# Changing a nanobody against a DUF4911 domain-containing protein

The surface this nanobody covers is largely helical, with a hydrophobic middle and charged residues around its edge. It belongs to a DUF4911 domain-containing protein from bacterial candidate phyla. All structures and binding effects described here are model predictions, and none is an experimental finding.

Target sequence: MKNPVEPPEDTVALFVEMNEKDVHFLEMIIIAYDGVAHLRRDWFERDGRRFFKILVSPDLVDELRRILDNTKKYIQIGEIRTSL

Starting nanobody: QVQLQESGGGLVQAGDSLRLSCTTSGSFFSRSAFGWFRQAPGEEREFGASITRRGRILYADSVKGRFTISRDNAKNTVYLQMNSLKAEDTAVYYCAALLPGRGGGIGFDIYWGQGTQVTVSS

The two are predicted to dock like this:
């Protein structure tokens, strides 16, 4: 089997601090906005804080940030970073 | 005022099946994605399954293969078919509707039903 699917060349990664229990909730929101972004189930841990990777077209980063801001009304979302 | 009406909960034996239903108005229904969440006593609400307007589906690992979410747009109803029920499936099940923002905005609202109790005795 060849390499797993890699992100497209023109994507930006956002790393969102959140609880693993809420990942499906966020994924539900993202896929309801057809084509806005792709949430990875993979996570990264830094200093006991867990970050989840979201791949998004550069043209849609502002749209995704607004979706994430609205999501804060329903789940705890901490820091959002462009790099770890 | 948006209202989601859940039904279909009850007391069943392990191994049994139940089908939950969630109904709302047609204009709200057609614009919404839906999900089923559950909450056992003393625990936080847990995602079970969701379905978008166009039929894209997500499942939690704990229910995948046993639960099936579907929507019937003609009846303005979303279903959760629960098969091979286990004691650990005991919870209040909530229908959730996600309505994307109006006027082309990116915001959204989430509406919750009152919940329906599912109890699985072993």
């Amino acid at each position: 089997m060849k390499n797993p699917v890699e992100p497209p060349e023109d994507t930006v990664a956002l790393f969102v601090e959140m609880n693993e229990k809420d990942v499906h909730f966020l994924e539900m929101i993202i896929i309801a906005y057809d084509g806005v972004a792709h949430l990875r189930r993979d996570w990264f841990e830094r200093d006991g804080r867990r970050f989840f990777k979201i791949l998004v077209s550069p043209d849609l980063v502002d749209e995704l940030r607004r979706i994430l801001d609205n999501t804060k009304k329903y789940i705890q979302i901490g820091e959002i970073r462009t790099s770890l | 005022q948006v209202q989601l009406q859940e039904s279909g909960g009850g007391l069943v034996q392990a191994g049994d099946s139940l089908r939950l239903s969630c109904t709302t108005s047609g204009s709200f229904f057609s614009r919404s994605a839906f999900g089923w969440f559950r909450q056992a006593p003393g625990e936080e609400r847990e995602f079970g399954a969701s379905i978008t307007r166009r039929g894209r589906i997500l499942y939690a690992d704990s229910v995948k293969g046993r639960f099936t979410i579907s929507r019937d747009n003609a009846k303005n109803t979303v279903y959760l078919q629960m098969n091979s029920l286990k004691a650990e499936d005991t919870a209040v099940y909530y229908c959730a509707a996600l309505l994307p923002g109006r006027g082309g905005g990116i915001g959204f609202d989430i509406y919750w039903g009152q919940g329906t109790q599912v109890t699985v005795s072993s």

Residues are numbered sequentially along each chain, without an antibody numbering scheme.

At the start, binder framework residues F37 and F47 lie against target H24, F25 and M28. CDR2 covers target E27, M28 and I31, while CDR3 reaches target I29, Y33 and the helix carrying N70 and Y74. Salt bridges form at target K21, D34 and R41.

Each round alters the reference, the best design so far, and is judged against it. The changes come in pairs, so an outcome belongs to both together.

## Round 1: S50Y and G107A

S50Y in CDR2 and G107A in CDR3 give a poorer predicted binder. Binder S50 rests against target M28, and the tyrosine adds a hydrogen bond to that residue's backbone and contact with target I31. Binder A107 keeps its backbone hydrogen bond to target Y33 and reaches I67. These gains do not explain the decline, and the starting design remains the reference.

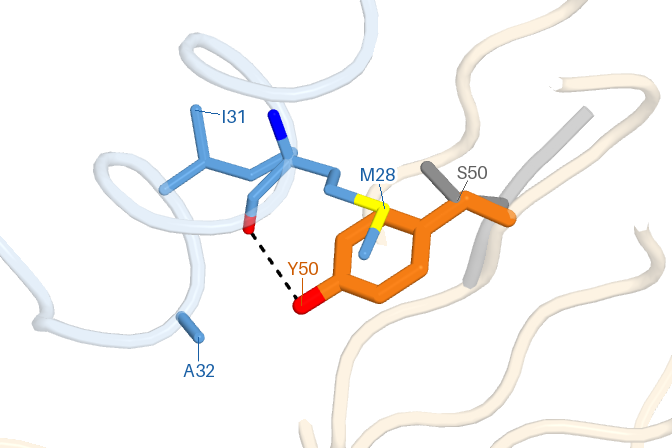
S50Y beside target M28, I31 and A32, with the old side chain gray, the new one orange and target residues blue. The close-ups each come from a single predicted structure, whose polar contacts are dashed; the discussion ignores those that don't recur across predictions.

## Round 2: S50V and I106V

With S50V and the CDR3 change I106V, predicted binding is greatly reduced. Binder V50 still meets target M28, and V106 keeps the isoleucine's contacts with target Y33, E63, R66 and I67. Binder L58, however, loses target M28, so the branched valine at 50 may disturb the fit around that methionine.

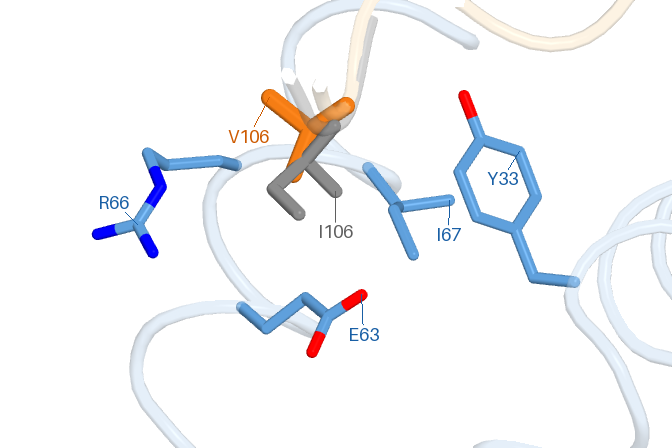
I106V with target Y33, E63, R66 and I67.

## Round 3: Y59W and L98D

Predicted binding is reduced by Y59W in CDR2 together with L98D in CDR3. Binder position 59 is peripheral with either ring. Binder L98 lies against target I29, whereas aspartate only grazes M28, I29 and A32. Trading a hydrophobic contact for a charge in nonpolar surroundings is a plausible cost.

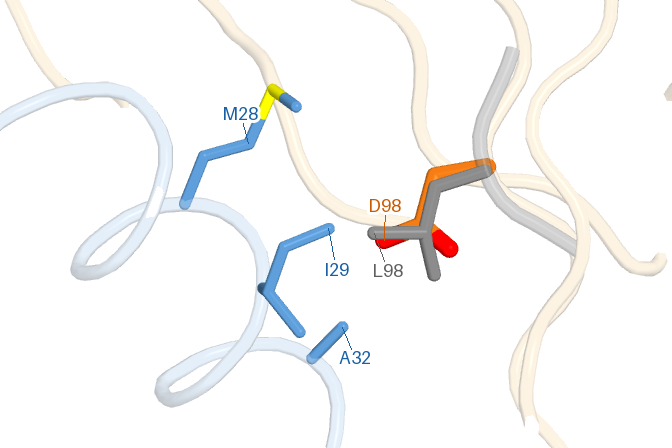
L98D near target M28, I29 and A32.

## Round 4: G101N and D109N

The CDR3 changes G101N and D109N make a better predicted binder. Where glycine only brushes target Y33, binder N101 forms a backbone hydrogen bond to it. Position 109 stays in light contact with target K73 and Y74. Elsewhere, binder R53 gains a salt bridge to target D34, and binder F108 a backbone hydrogen bond to target N70, although that bond also appears in the earlier rounds. Replacing a flexible glycine may help settle the loop. Both changes enter the reference.

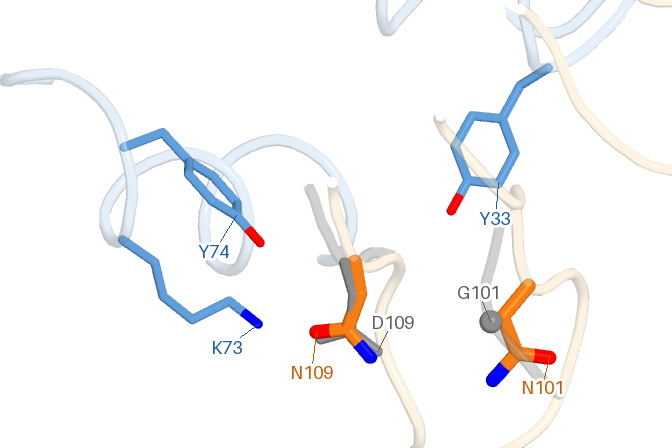
G101N and D109N with target Y33, K73 and Y74.

## Round 5: G103E and I110M

G103E and I110M, both in CDR3, sharply reduce predicted binding. Binder G103 skims target R66, but the glutamate finds no lasting partner. Binder M110 keeps the isoleucine's contacts with target F25 and Y74 and adds M28. The contacts offer little explanation for so large a drop.

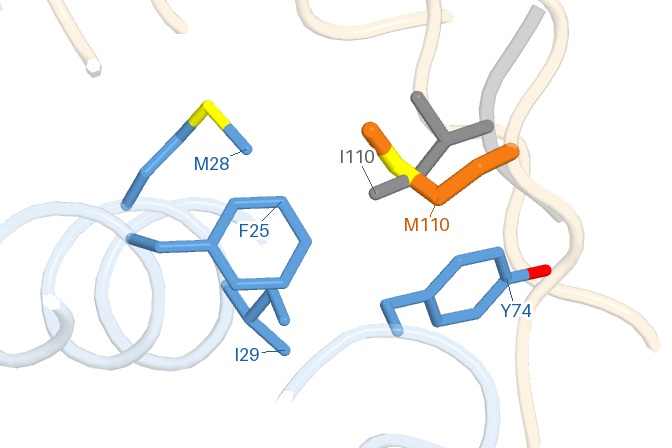
I110M among target F25, M28, I29 and Y74.

## Round 6: S50Y and P100S

Pairing S50Y with P100S in CDR3 yields a much poorer predicted binder. The tyrosine again reaches target M28 and I31, and serine, like proline, touches target Y33. Binder N101 loses its backbone bond to Y33 and binder R53 its salt bridge, despite new polar contacts from binder D61 and R102. Proline's rigidity may help hold this part of CDR3 in place.

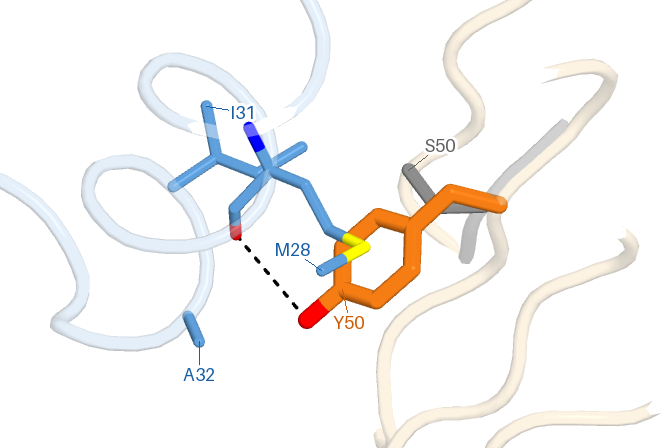
S50Y with target M28, I31 and A32.

## Round 7: L58Y and G107R

After L58Y in CDR2 and G107R in CDR3, predicted binding is greatly reduced. In the reference, binder L58 fits against target H24, E27 and M28, and binder G107 lies lightly by target N70. Both replacements are larger and could crowd the interface, but the variant cannot be placed reliably enough to tell.

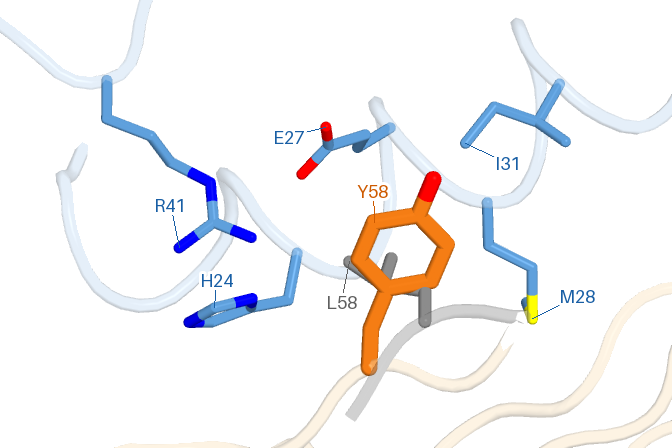
L58Y with target H24, E27, M28, I31 and R41.

## Round 8: A33W and L98M

A much poorer predicted binder results from A33W in CDR1 and L98M. Binder A33 scarcely reaches target A32, while tryptophan presses against both A32 and M28. Binder M98 preserves the contact with target I29. Meanwhile, binder S50 loses target M28 and binder L58 loses target H24, suggesting that the large ring displaces existing packing.

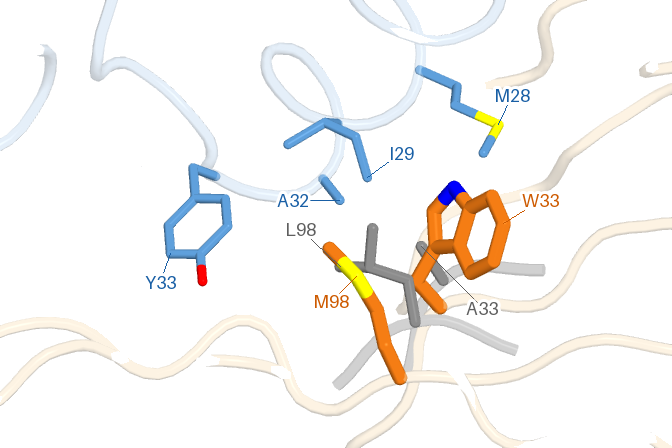
A33W and L98M beside target M28, I29, A32 and Y33.

## Round 9: S50A and L58Q

The CDR2 pair S50A and L58Q greatly reduces predicted binding. Both original residues touch target M28. Alanine removes a hydroxyl, and glutamine puts a polar amide where leucine offers a hydrophobic surface. Either could matter, but the modelled arrangement is too uncertain to show new contacts.

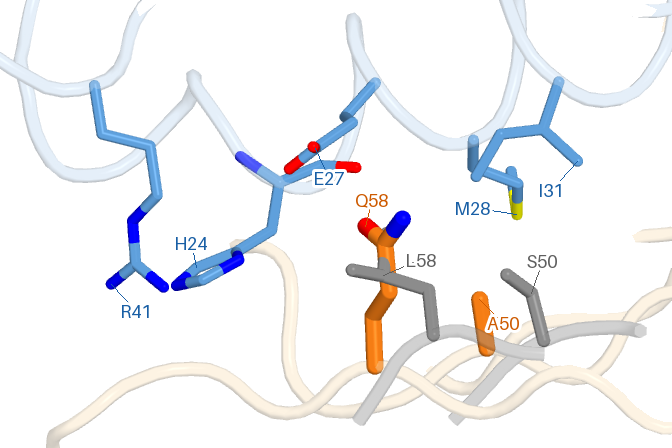
S50A and L58Q with target H24, E27, M28, I31 and R41.

## Round 10: T52K and R53K

Predicted binding is also far lower with T52K and R53K in CDR2. Binder T52 sits against target I31, and binder R53 pairs with target D34. Lysine preserves the charge at 53 but may be ill suited to the nonpolar contact at 52. No dependable complex emerges to test that idea.

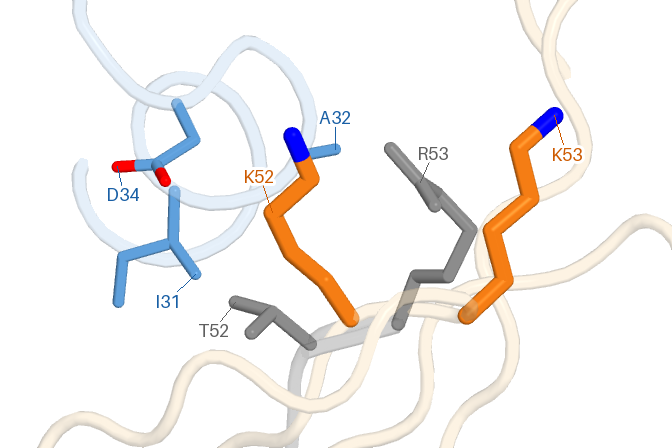
T52K and R53K near target I31, A32 and D34.

## Round 11: R53Q and G104N

R53Q with the CDR3 change G104N is a poorer predicted binder. Neutral glutamine gives up the salt bridge to target D34 and merely grazes target A32, which may contribute. Binder position 104 remains at the margin, near target R66. The reference is still the round 4 design.

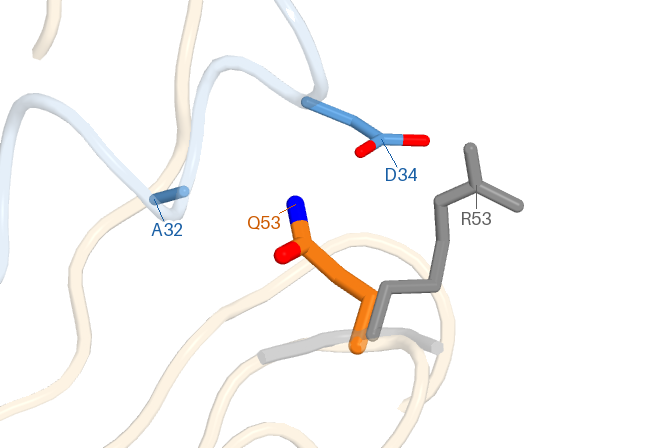
R53Q with target A32 and D34.

## Round 12: N101T and G104P

Predicted binding is improved by N101T and G104P in CDR3. Threonine keeps the backbone hydrogen bond to target Y33, and proline, like glycine, only skims target R66. Binder N109 gains a hydrogen bond to target K73, while binder R53 loses its salt bridge, which is evidently dispensable here. Branched threonine and cyclic proline both restrict the backbone and may favor the loop's bound shape. This design becomes the reference.

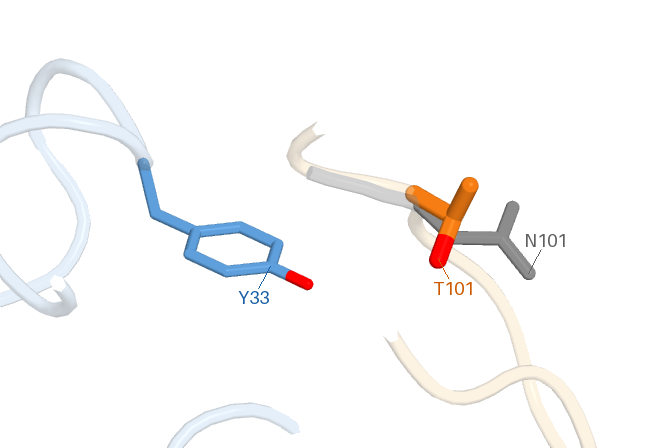
N101T beside target Y33.

## Round 13: R102Y and F108H

R102Y and F108H in CDR3 reduce predicted binding. Tyrosine keeps the arginine's contact with target Y33 but cannot form its salt bridge to target E63. Histidine occupies the phenylalanine's site among target I29, Y33, N70, T71 and Y74 and adds hydrogen bonds. These may not repay the lost charge pair, the lower hydrophobicity and the loss of binder T101's backbone bond.

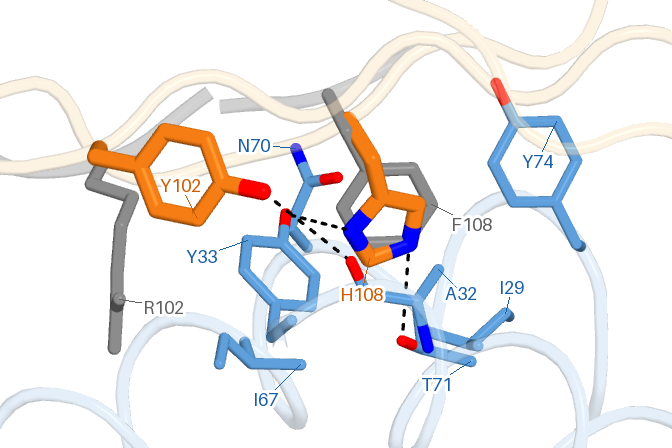
R102Y and F108H with target I29, A32, Y33, I67, N70, T71 and Y74.

## Round 14: T101F and R102M

Combining T101F with R102M gives a poorer predicted binder. Binder F101 loses the backbone bond to target Y33. Binder M102 still lies against that ring but has no charge for target E63. Hydrogen bonds from binder F108 and N109 to target K73 also disappear, suggesting a shift along the loop.

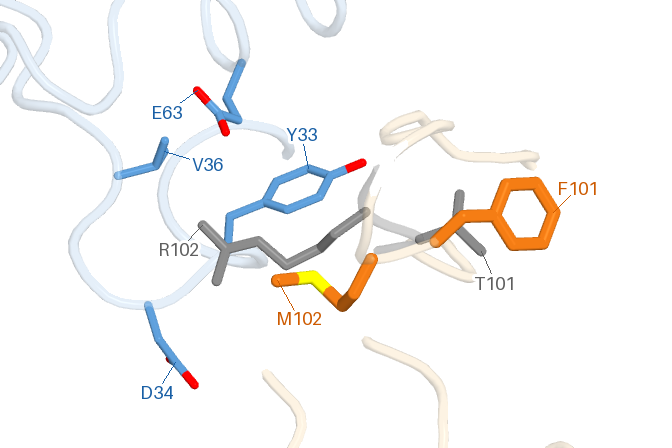
T101F and R102M with target Y33, D34, V36 and E63.

## Round 15: Y59W and R102S

With Y59W and R102S, predicted binding is greatly reduced. Binder position 59 hardly reaches target H24 before or after. Short S102 holds neither target Y33 nor E63, and binder T101 loses its backbone bond. Giving up both of arginine's roles may explain why this drop exceeds those with tyrosine or methionine, though the accompanying changes differ.

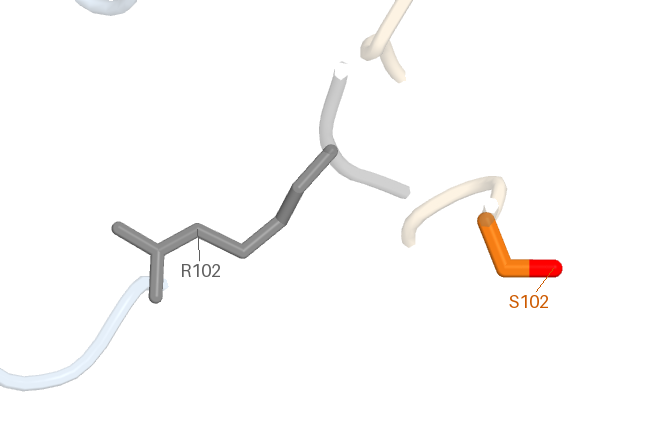
R102S, with the old binder superimposed on the new pose and no target residue near enough to draw.

## Round 16: L98P and F108Q

L98P and F108Q make a much poorer predicted binder. Binder P98 touches target M28 and A32 as well as I29, but Q108 gives up the phenylalanine's broad contacts and only brushes target Y74. Binder F47 and L58 also lose target M28. Vacating the aromatic site is a likely contributor, although proline could also distort the loop.

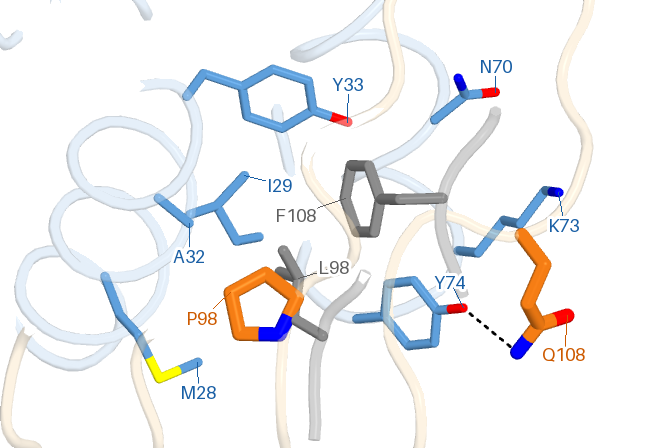
L98P and F108Q with target M28, I29, A32, Y33, N70, K73 and Y74.

## The final design

The round 12 design is the best overall. It carries G101T, G104P and D109N, all in CDR3, and is a far better predicted binder than the start, with a confidently modelled interface.

Final nanobody: QVQLQESGGGLVQAGDSLRLSCTTSGSFFSRSAFGWFRQAPGEEREFGASITRRGRILYADSVKGRFTISRDNAKNTVYLQMNSLKAEDTAVYYCAALLPTRGPGIGFNIYWGQGTQVTVSS

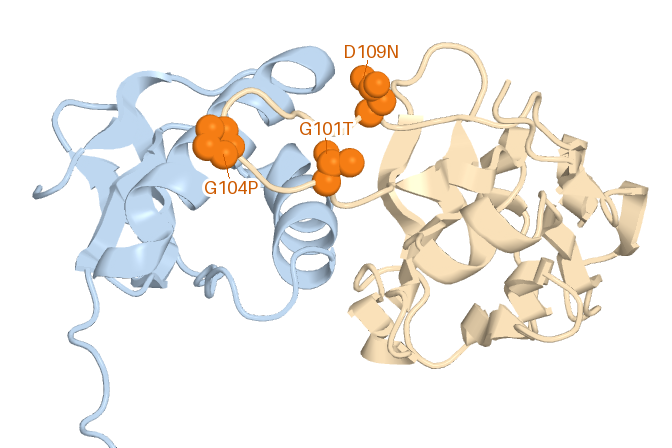
The final complex, with the target pale blue, the binder pale orange and side chains that differ from the start as orange spheres.

## What this target wants from a binder

The predictions favor keeping the hydrophobic center covered. Binder F37, F47, L58 and I110 enclose target H24, F25 and M28, with small S50 and T52 beside target M28 and I31. Binder L98 supplies an aliphatic partner for target I29, and F108 a hydrophobic ring among target I29, Y33, N70, T71 and Y74.

Around this center, they favor a restrained CDR3 and complementary polar groups. Binder P100 and T101 lie along target Y33, with P104 at the margin. R102 offers both length for target Y33 and charge for target E63. Binder N109 hydrogen-bonds to target K73, while binder E44 and R54 pair with target K21 and D34.

The predictions disfavor pairs of changes that add bulk around target M28, put polar groups in hydrophobic positions or remove binder R102, though no change is tested alone. Extra contacts are an unreliable guide, since several designs gain them and are still poorer predicted binders.